# Reading a Helical Face: A Nanobody Against a Phage Protein

The target is a phage protein, possibly one domain of a longer chain, and the binder is a nanobody. The site poses a mixed chemical problem. Helices present greasy and aromatic side chains (L6, Y10, I40, Y43) interspersed with acids (D7, E44) and a base (K17), while a neighboring loop, from K55 to L67, offers mostly polar groups and backbone. A binder must fill the greasy ground without stranding the polar groups around it.

All structures and binding outcomes described here were computed, not measured, and none of them amounts to experimental evidence.

Target sequence: MKVSDLDSIYKFLTRIKDERMEYDLAYKWLRNYQMLTDPIGAYEEQLNRLNDECKSGEKLDNGGYKLKEDKIEYYQEQLKKLYDTEINIDFIKVNRDNLKTLQLSMNDVDVLERFFIIKENEESEEE

Starting binder sequence: QVQLQESGGGLVQAGGSLRLSCAASGNTRGLFSMGWYRQAPGKEREFVAAINAFDKTKYADSVKGRFTISRDNAKNTVYLQMNSLKPEDTAVYYCASKNDFYWGQGTQVTVSS

The two are predicted to dock like this:
């Protein structure tokens, strides 16, 4: 998975955070949510360094900062490299039967199938 | 490119309450930590509250116990619930990304005695 995947995963986990479910399933989602702490922290640290390198002293009307004119292309290139960085998070997988009690959007299903569903060829000690 | 839009400001009597909203739009990918700042006339902008990706919060001492920051990720919106308002809370309130890169236009809060 890539750093660019973190946003959709985070939005999914925070959307279901208060859903009522059996303890064992809720615990798996809680652990998966907690596993985002370090990857999100590292991303925010890298982004802050890139922003500090490329921001000018010139403030926008709303108090934000403009990029230095000669850093715009560099910023875009470095931001793409940051998003394309490979990361490995060993999420606790669930089976599709565990999802029957959730109301899911098409975007939720995409996230689940990409990152959280037990594949047919994968071992699961809980199953 | 991210756009931040504050709303919910207004005039309120001392002891009253207001809830500010900050809606994020555009390319909101990777906006995990957000905050509120305020600026009174003739003063420097000061920190009010922040919330990280995991709902950990931080408050300025002057507002602790009275203000509550929260978020609704489904709406890409951050809130500031302001209770027990005092005249010294009068300011323009700004929503911002925690790295100070994106800021809203601000919303005026005026607390009359």
């Amino acid at each position: 998975m890539k750093v660019s995947d973190l946003d959709s995963i985070y939005k999914f986990l925070t959307r279901i955070k208060d859903e009522r479910m059996e303890y064992d399933l809720a615990y798996k989602w809680l652990r998966n949510y907690q596993m985002l702490t370090d990857p999100i922290g590292a991303y925010e640290e890298q982004l802050n360094r890139l922003n500090d390198e490329c921001k000018s002293g010139e403030k926008l009307d709303n108090g934000g900062y403009k990029l230095k004119e000669d850093k715009i292309e560099y910023y875009q290139e470095q931001l793409k490299k940051l998003y394309d960085t490979e990361i490995n998070i060993d999420f606790i997988k669930v089976n599709r039967d565990n999802l029957k009690t959730l109301q899911l959007s098409m975007n939720d299903v995409d996230v689940l199938e990409r990152f959280f569903i037990i594949k047919e060829n994968e071992e699961s000690e809980e199953e | 490119q991210v756009q931040l839009q504050e709303s919910g400001g207004g005039l309120v009597q001392a002891g009253g309450s207001l809830r500010l909203s900050c809606a994020a739009s555009g390319n909101t990918r990777g906006l995990f930590s957000m905050g509120w700042y305020r600026q009174a006339p003739g003063k420097e902008r000061e920190f009010v509250a922040a919330i990280n990706a995991f709902d950990k919060t931080k408050y300025a001492d002057s507002v602790k116990g009275r203000f509550t920051i929260s978020r609704d990720n489904a709406k890409n919106t951050v809130y500031l619930q302001m209770n027990s308002l005092k005249p010294e809370d009068t300011a323009v309130y700004y929503c911002a990304s925690k790295n100070d890169f994106y800021w809203g236009q601000g919303t005026q809060v005026t607390v009359s005695s």

In the starting model, the first binder loop (CDR1) lay on the helices, with F32 against target residues L6, D7, Y10, I40, Y43 and E44. The second (CDR2) placed F54 among Y33, L36, T37 and I40, and D55 in a salt bridge with K17. The third (CDR3) reached N48, N51 and L67. Each design below changed the working design, meaning the best one so far.

## 1. K98G

This design carried one mutation, K98G, in CDR3. Once it was made, the interaction with the target was predicted to be preserved, about as in the working design, which stayed unchanged. K98 had no steady contact with the target, and neither did G98. The binder's R45 gained a hydrogen bond to the backbone of target N62, with no clear predicted benefit. Losing a side chain that touched nothing probably cost little.

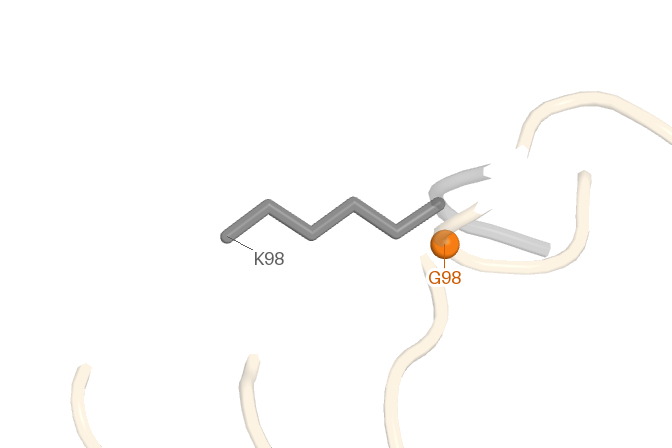
Close-up of K98G, with the old side chain in gray and the new one in orange; target residues would be blue, but none lies close enough to be drawn. Throughout, dashed lines are the polar contacts of just the one model drawn; some don't hold up in repeat predictions, and the text doesn't count them.

## 2. D100G

The mutation D100G removed an acidic side chain from CDR3. The binder bearing it was predicted to engage the target about as tightly as the working design did, so it was not carried forward. D100 had only grazed target residues G64 and Y65, and G100 grazed the same pair. The side chain seems to have contributed little here.

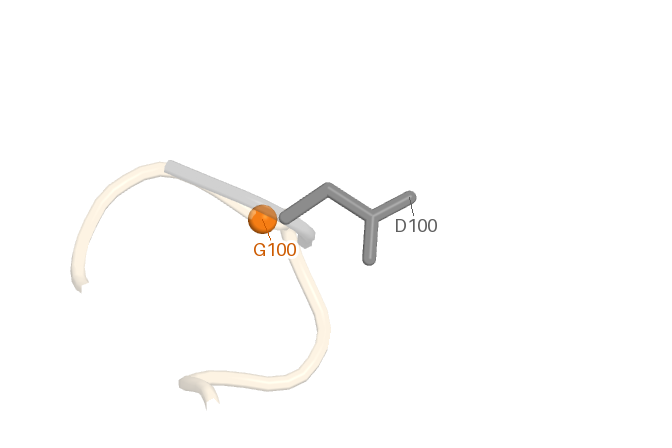
Close-up of D100G, with no target residue near enough to be drawn.

## 3. F32L and D100Q

Two mutations came together: F32L in CDR1 and D100Q in CDR3. Predicted affinity stood far below that of the working design, which was kept. F32 had rested against target residues L6, D7, Y10, I40, Y43 and E44, whereas D100 had only skimmed G64 and Y65. The model gave no reliable placement for the variant, so its new contacts cannot be read. Leucine is smaller than phenylalanine and has no aromatic ring, which may have mattered, but the pair was not separated.

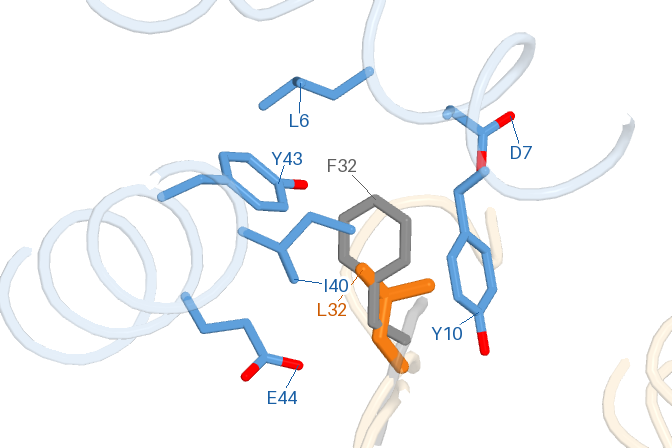
Close-up of F32L beside target residues L6, D7, Y10, I40, Y43 and E44.

## 4. R29P and F32Y

This variant changed two CDR1 positions, R29P and F32Y. The verdict was strongly stabilizing for binding, as predicted, and both mutations entered the working design. R29 had leaned on target D7; P29 instead touched L47. Y32 kept the contacts with Y10, I40, Y43 and E44 and added a hydrogen bond to D7. Elsewhere, the binder's N76 gained a hydrogen bond to K11. A polar group on an aromatic ring plausibly suits a site where an acid borders greasy residues, although the design does not show how much each mutation gave.

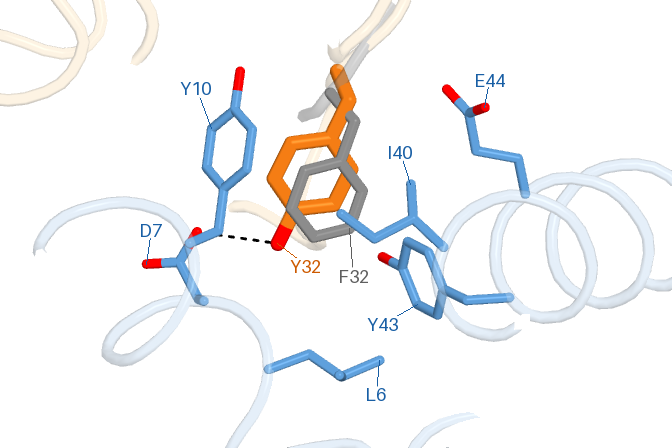
Close-up of F32Y beside target residues L6, D7, Y10, I40, Y43 and E44.

## 5. Y32N

The mutation Y32N replaced the new tyrosine with a small polar residue. Once it was made, the interaction was predicted to be severely undermined, and the working design stood. Y32 had combined its hydrogen bond to target D7 with contacts to Y10, I40, Y43 and E44. No dependable pose emerged for N32. Asparagine is polar but lacks the aromatic ring, so polarity alone was probably not enough at this position.

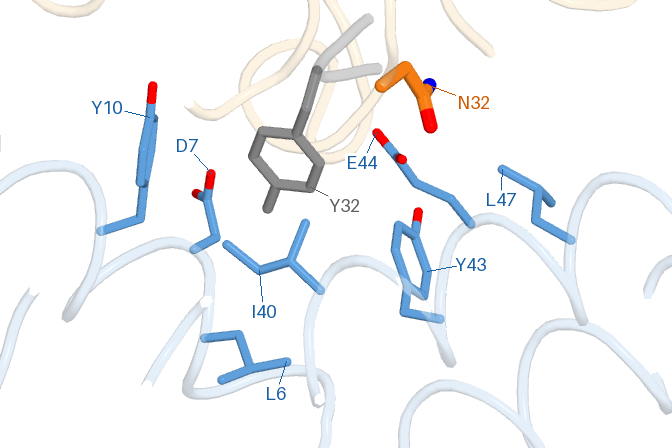
Close-up of Y32N beside target residues L6, D7, Y10, I40, Y43, E44 and L47.

## 6. Y32F, S33T and F101V

Three mutations were combined: Y32F and S33T in CDR1, and F101V in CDR3. The binder bearing them was predicted to engage the target far less tightly than the working design, which was retained. F32 regained contact with target L6 but lost the hydrogen bond to D7. T33 kept the hydrogen bonds S33 had made to E44. V101 still touched N51 but lost K55, Y65 and L67, along with a backbone pairing to Y65. Valine's smaller side chain may explain part of the loss; the trio leaves the shares unknown.

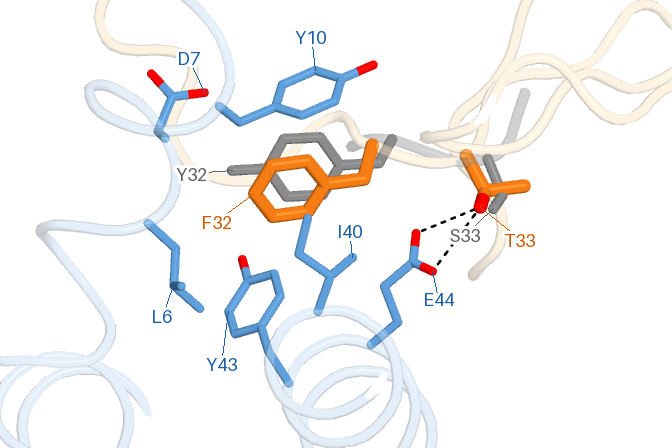
Close-up of Y32F and S33T beside target residues L6, D7, Y10, I40, Y43 and E44.

## 7. Y32E and A53G

Here Y32E in CDR1 was joined by A53G in CDR2. Predicted affinity stood far below that of the working design, so neither mutation was kept. Y32 had bonded to target D7 and lain against Y10, I40, Y43 and E44, while the backbone of A53 had bonded to Y10. The variant had no trustworthy pose. Glutamate brings a negative charge toward the acids D7 and E44, a likely source of repulsion, though A53G was not tested apart from it.

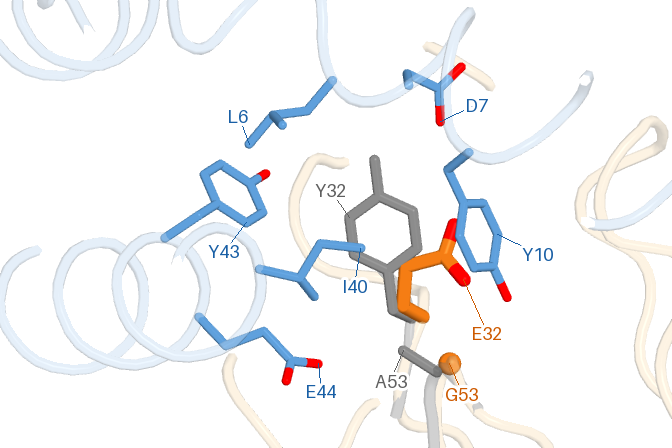
Close-up of Y32E and A53G, with the variant laid onto the earlier design's pose, beside target residues L6, D7, Y10, I40, Y43 and E44.

## 8. F54L

The single mutation F54L traded an aromatic side chain in CDR2 for a smaller greasy one. The verdict was destabilizing for binding, by prediction, and the working design did not change. F54 had nestled among target residues Y33, L36, T37 and I40; L54 kept only Y33 and T37. In CDR3, F101 also lost its contact with L67. The smaller side chain probably covered less of this greasy patch.

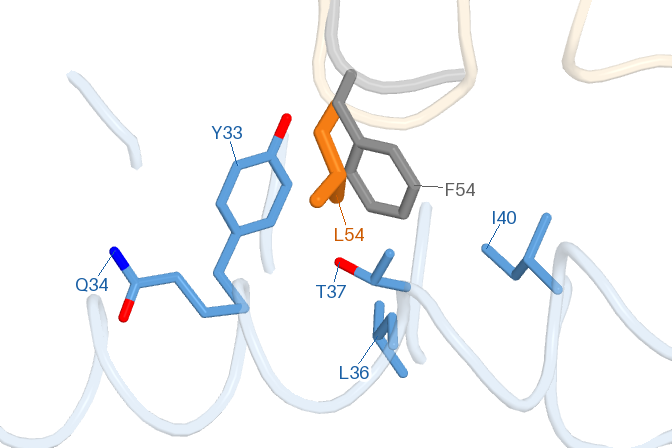
Close-up of F54L beside target residues Y33, Q34, L36, T37 and I40.

## 9. G30S and Y32F

Two neighboring CDR1 positions changed, G30S and Y32F. Once both were made, the interaction was predicted to be undermined, and the working design remained in place. S30 kept the backbone hydrogen bonds to target Y43 and Y83, touched Y43 and gained a hydrogen bond to D7. F32 held its neighbors, D7 included, but could no longer bond to D7. The design thus moved a polar contact from position 32 to position 30, and the contacts alone do not explain why that should be worse.

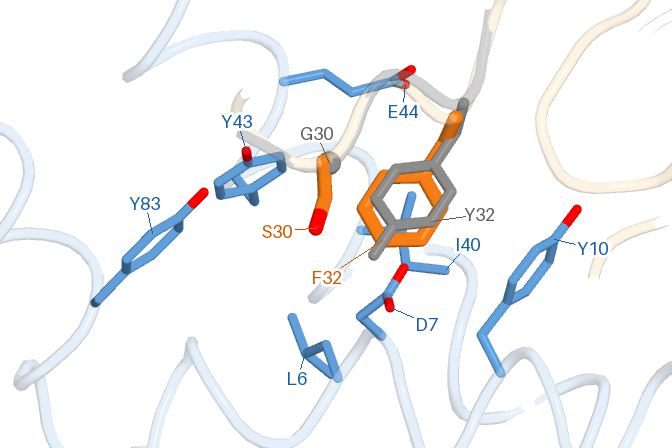
Close-up of G30S and Y32F beside target residues L6, D7, Y10, I40, Y43, E44 and Y83.

## 10. P29V, S33H and F101Q

This design joined P29V and S33H in CDR1 with F101Q in CDR3. The binder bearing them was predicted to engage the target far less tightly than the working design, which was kept. Beforehand, P29 touched target L47, S33 bonded to E44, and F101 lay against N51, K55, Y65 and L67 while pairing with Y65 through the backbone. The model could not place the variant reliably. Glutamine is polar and not aromatic, perhaps a poor stand-in for F101, but any of the mutations could have done the damage.

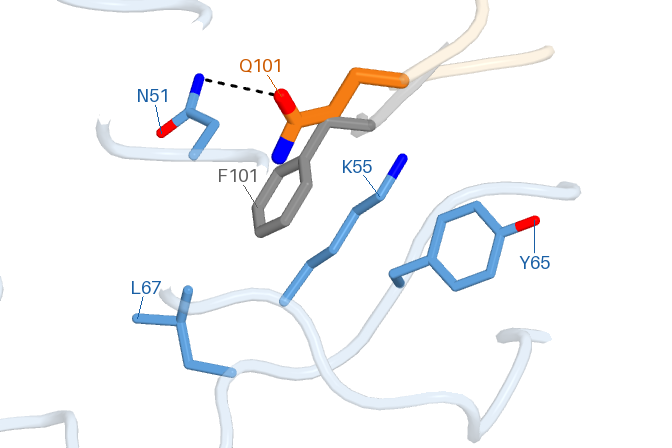
Close-up of F101Q beside target residues N51, K55, Y65 and L67.

## 11. L31I

The mutation L31I swapped one greasy CDR1 residue for another of the same size. Predicted affinity stood below that of the working design, and L31 stayed. Both side chains only brushed target L47. The differences lay next door: P29 lost its contact with L47, and the backbone of G30 lost its hydrogen bond to Y83. Isoleucine's different shape may have disturbed these neighbors.

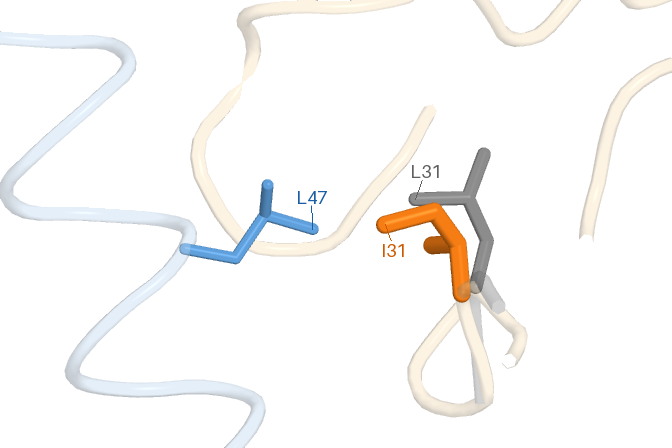
Close-up of L31I beside target residue L47.

## 12. G30F, L31I and D100G

Three mutations were made together: G30F and L31I in CDR1, and D100G in CDR3. The variant's verdict was stabilizing for binding, as predicted, and all three joined the working design. F30 kept the backbone hydrogen bonds to target Y43 and Y83 and added side-chain contacts with D7, Y43 and Y83. T28 also came to touch Y83. I31 made no steady contact, and G100 only skimmed G63 and Y65. The new aromatic surface beside two tyrosines is a plausible source of the gain, but G30F was not isolated.

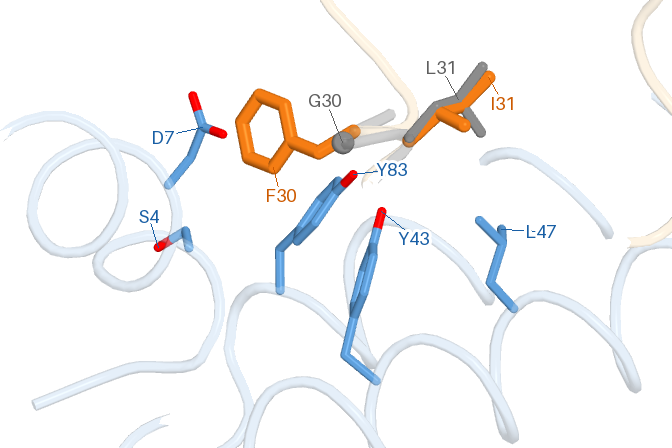
Close-up of G30F and L31I beside target residues S4, D7, Y43, L47 and Y83.

## 13. D55L

The mutation D55L replaced an acid in CDR2 with a greasy residue. Once it was made, the interaction was predicted to be undermined, and D55 was kept. D55 had formed a salt bridge with target K17; L55 merely grazed that lysine. Leucine has no charge to offer, so the loss of the salt bridge is the likely reason.

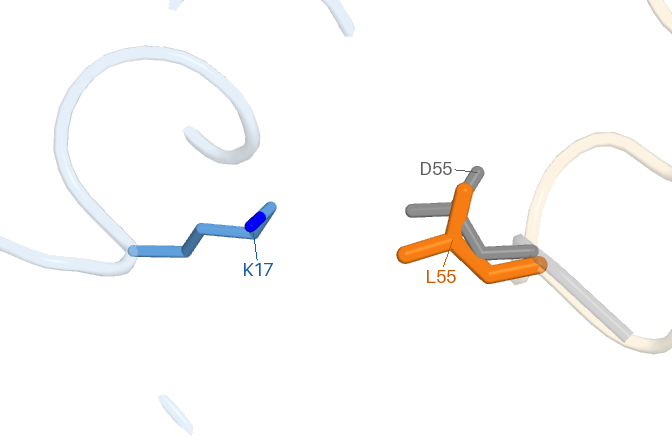
Close-up of D55L beside target residue K17.

## 14. N99D

The mutation N99D turned a neutral CDR3 side chain into an acid. The binder bearing it was predicted to engage the target more tightly than the working design, and D99 was carried forward. N99 had touched target N48 and formed a hydrogen bond with it. D99 still touched N48 but bonded to N51 instead. One hydrogen bond was exchanged for another, so the contacts do not fully explain the gain.

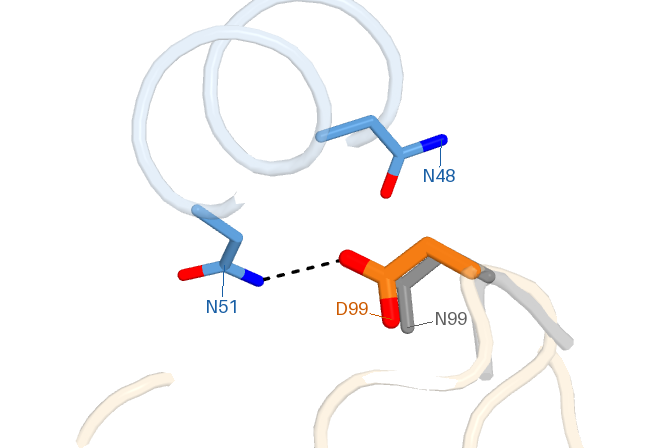
Close-up of N99D beside target residues N48 and N51.

## 15. Y32W, A53S and F101L

Mutations fell in all three loops: Y32W, A53S and F101L. Predicted affinity stood far below that of the working design, which was unchanged. W32 kept the hydrogen bond to target D7 and gained L6, but lost E44. S53 kept its backbone bond to Y10. L101 held N51 and Y65 but lost K55, L67 and the backbone pairing with Y65. Tryptophan's larger ring system may have fitted less well than tyrosine's, though the loss cannot be assigned to any one mutation.

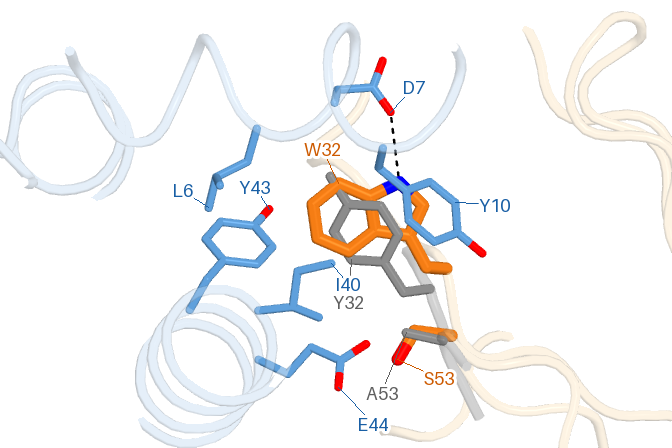
Close-up of Y32W and A53S beside target residues L6, D7, Y10, I40, Y43 and E44.

## 16. F30G and Y32L

This variant removed two CDR1 aromatics through F30G and Y32L. The verdict was strongly destabilizing for binding, by prediction, and neither mutation was kept. F30 had touched target D7, Y43 and Y83; G30 kept only a backbone hydrogen bond, to D7. L32 touched E44 and L47 but lost the bond to D7 and the contacts with Y10, I40 and Y43. I31 partly filled the gap, reaching those same three residues. Losing both aromatic rings probably hurt, in unknown proportions.

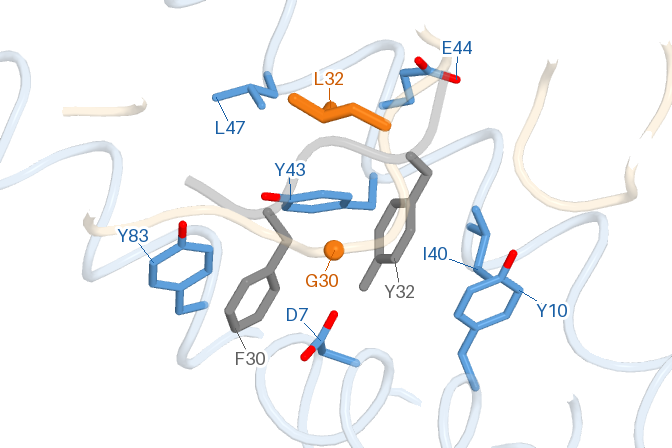
Close-up of F30G and Y32L beside target residues D7, Y10, I40, Y43, E44, L47 and Y83.

## 17. A53L

The mutation A53L enlarged a small CDR2 side chain. Once it was made, the interaction was predicted to be severely undermined, so A53 remained. L53 kept the backbone hydrogen bond to target Y10 and even added contacts with Y10 and I40. Meanwhile, F30 lost D7, and P29 left L47 and L79 for D7 and Y83. The extra bulk may have pushed the neighboring loop out of place.

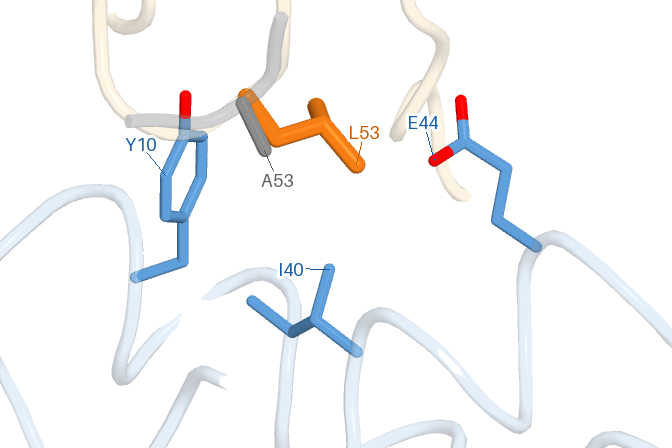
Close-up of A53L beside target residues Y10, I40 and E44.

## 18. G100Y and F101N

Two adjacent CDR3 positions changed, G100Y and F101N. The binder bearing them was predicted to engage the target less tightly than the working design, which was retained. Y100 was busy, touching target E44, L47 and N48 and forming hydrogen bonds to E44 and, through its backbone, N51. N101 kept Y65 but lost N51, K55, L67 and the backbone pairing, while D99 lost its bond to N51. The small polar N101 may have been a poor replacement for phenylalanine, but the pair was never split.

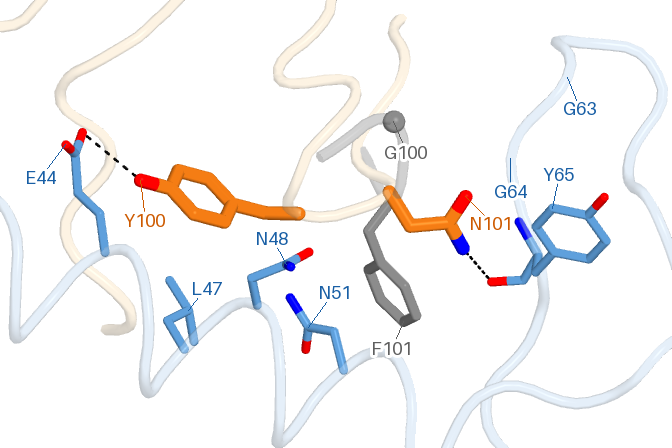
Close-up of G100Y and F101N beside target residues E44, L47, N48, N51, G63, G64 and Y65.

## 19. Y32R, D99K and F101L

Three mutations were combined: Y32R in CDR1, with D99K and F101L in CDR3. Predicted affinity stood far below that of the working design, and none was kept. Y32 had bonded to target D7, D99 to N51, and F101 had lain against N51, K55, Y65 and L67. The variant had no reliable pose. Arginine could in principle attract the nearby acids, but it lacks tyrosine's aromatic ring; which mutation did most harm is unknown.

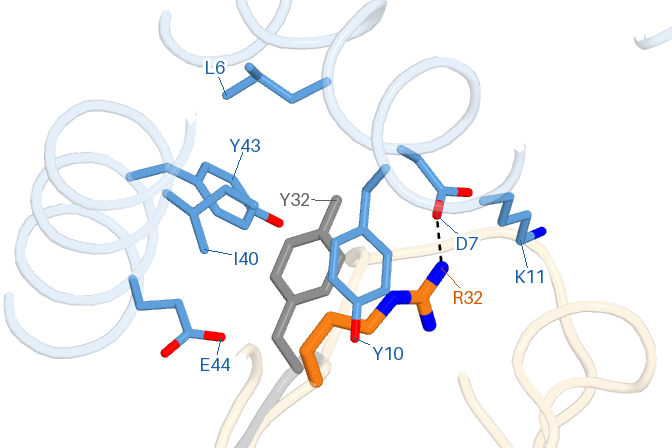
Close-up of Y32R beside target residues L6, D7, Y10, K11, I40, Y43 and E44.

## The best design

The best design was the one reached with N99D. It carried R29P, G30F, L31I, F32Y, N99D and D100G, and its predicted binding was far stronger than that of the starting nanobody.

Final binder sequence: QVQLQESGGGLVQAGGSLRLSCAASGNTPFIYSMGWYRQAPGKEREFVAAINAFDKTKYADSVKGRFTISRDNAKNTVYLQMNSLKPEDTAVYYCASKDGFYWGQGTQVTVSS

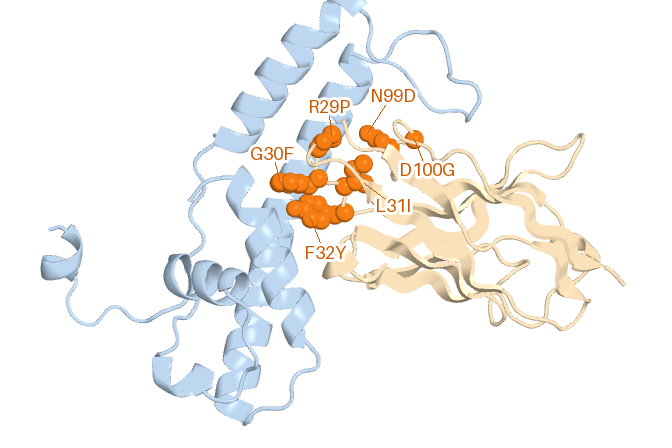
The whole final complex, with the target in pale blue, the binder in pale orange, and the side chains that differ from the start as orange spheres.

## What this target wants from a binder

The predictions favor a tyrosine at binder position 32, where it meets the target's Y10, I40, Y43 and E44 and bonds to D7. Every replacement tried there scored as weaker, but only asparagine was tested alone. Beside it, phenylalanine at position 30 appears to suit Y43 and Y83, and proline at 29 accompanied a large gain, though neither was isolated.

In CDR2, the evidence is cleaner. Position 54 favors a large aromatic side chain for the patch of Y33, L36, T37 and I40. Position 55 favors an acid for K17. Position 53 favors something small, since leucine alone was costly there.

In CDR3, aspartate at 99 is favored over asparagine. Phenylalanine at 101 looks valuable against N51, K55, Y65 and L67, since designs replacing it all fell short, always with other changes present. Positions 98 and 100 tolerated glycine in the starting design, so they seem less critical.

What the predictions advise against is a small or acidic residue at 32, added bulk at 53, and the loss of the negative charge at 55. They also carry a more general caution: A53L gained contacts and still fared far worse, so new contacts should be weighed against what they disturb nearby.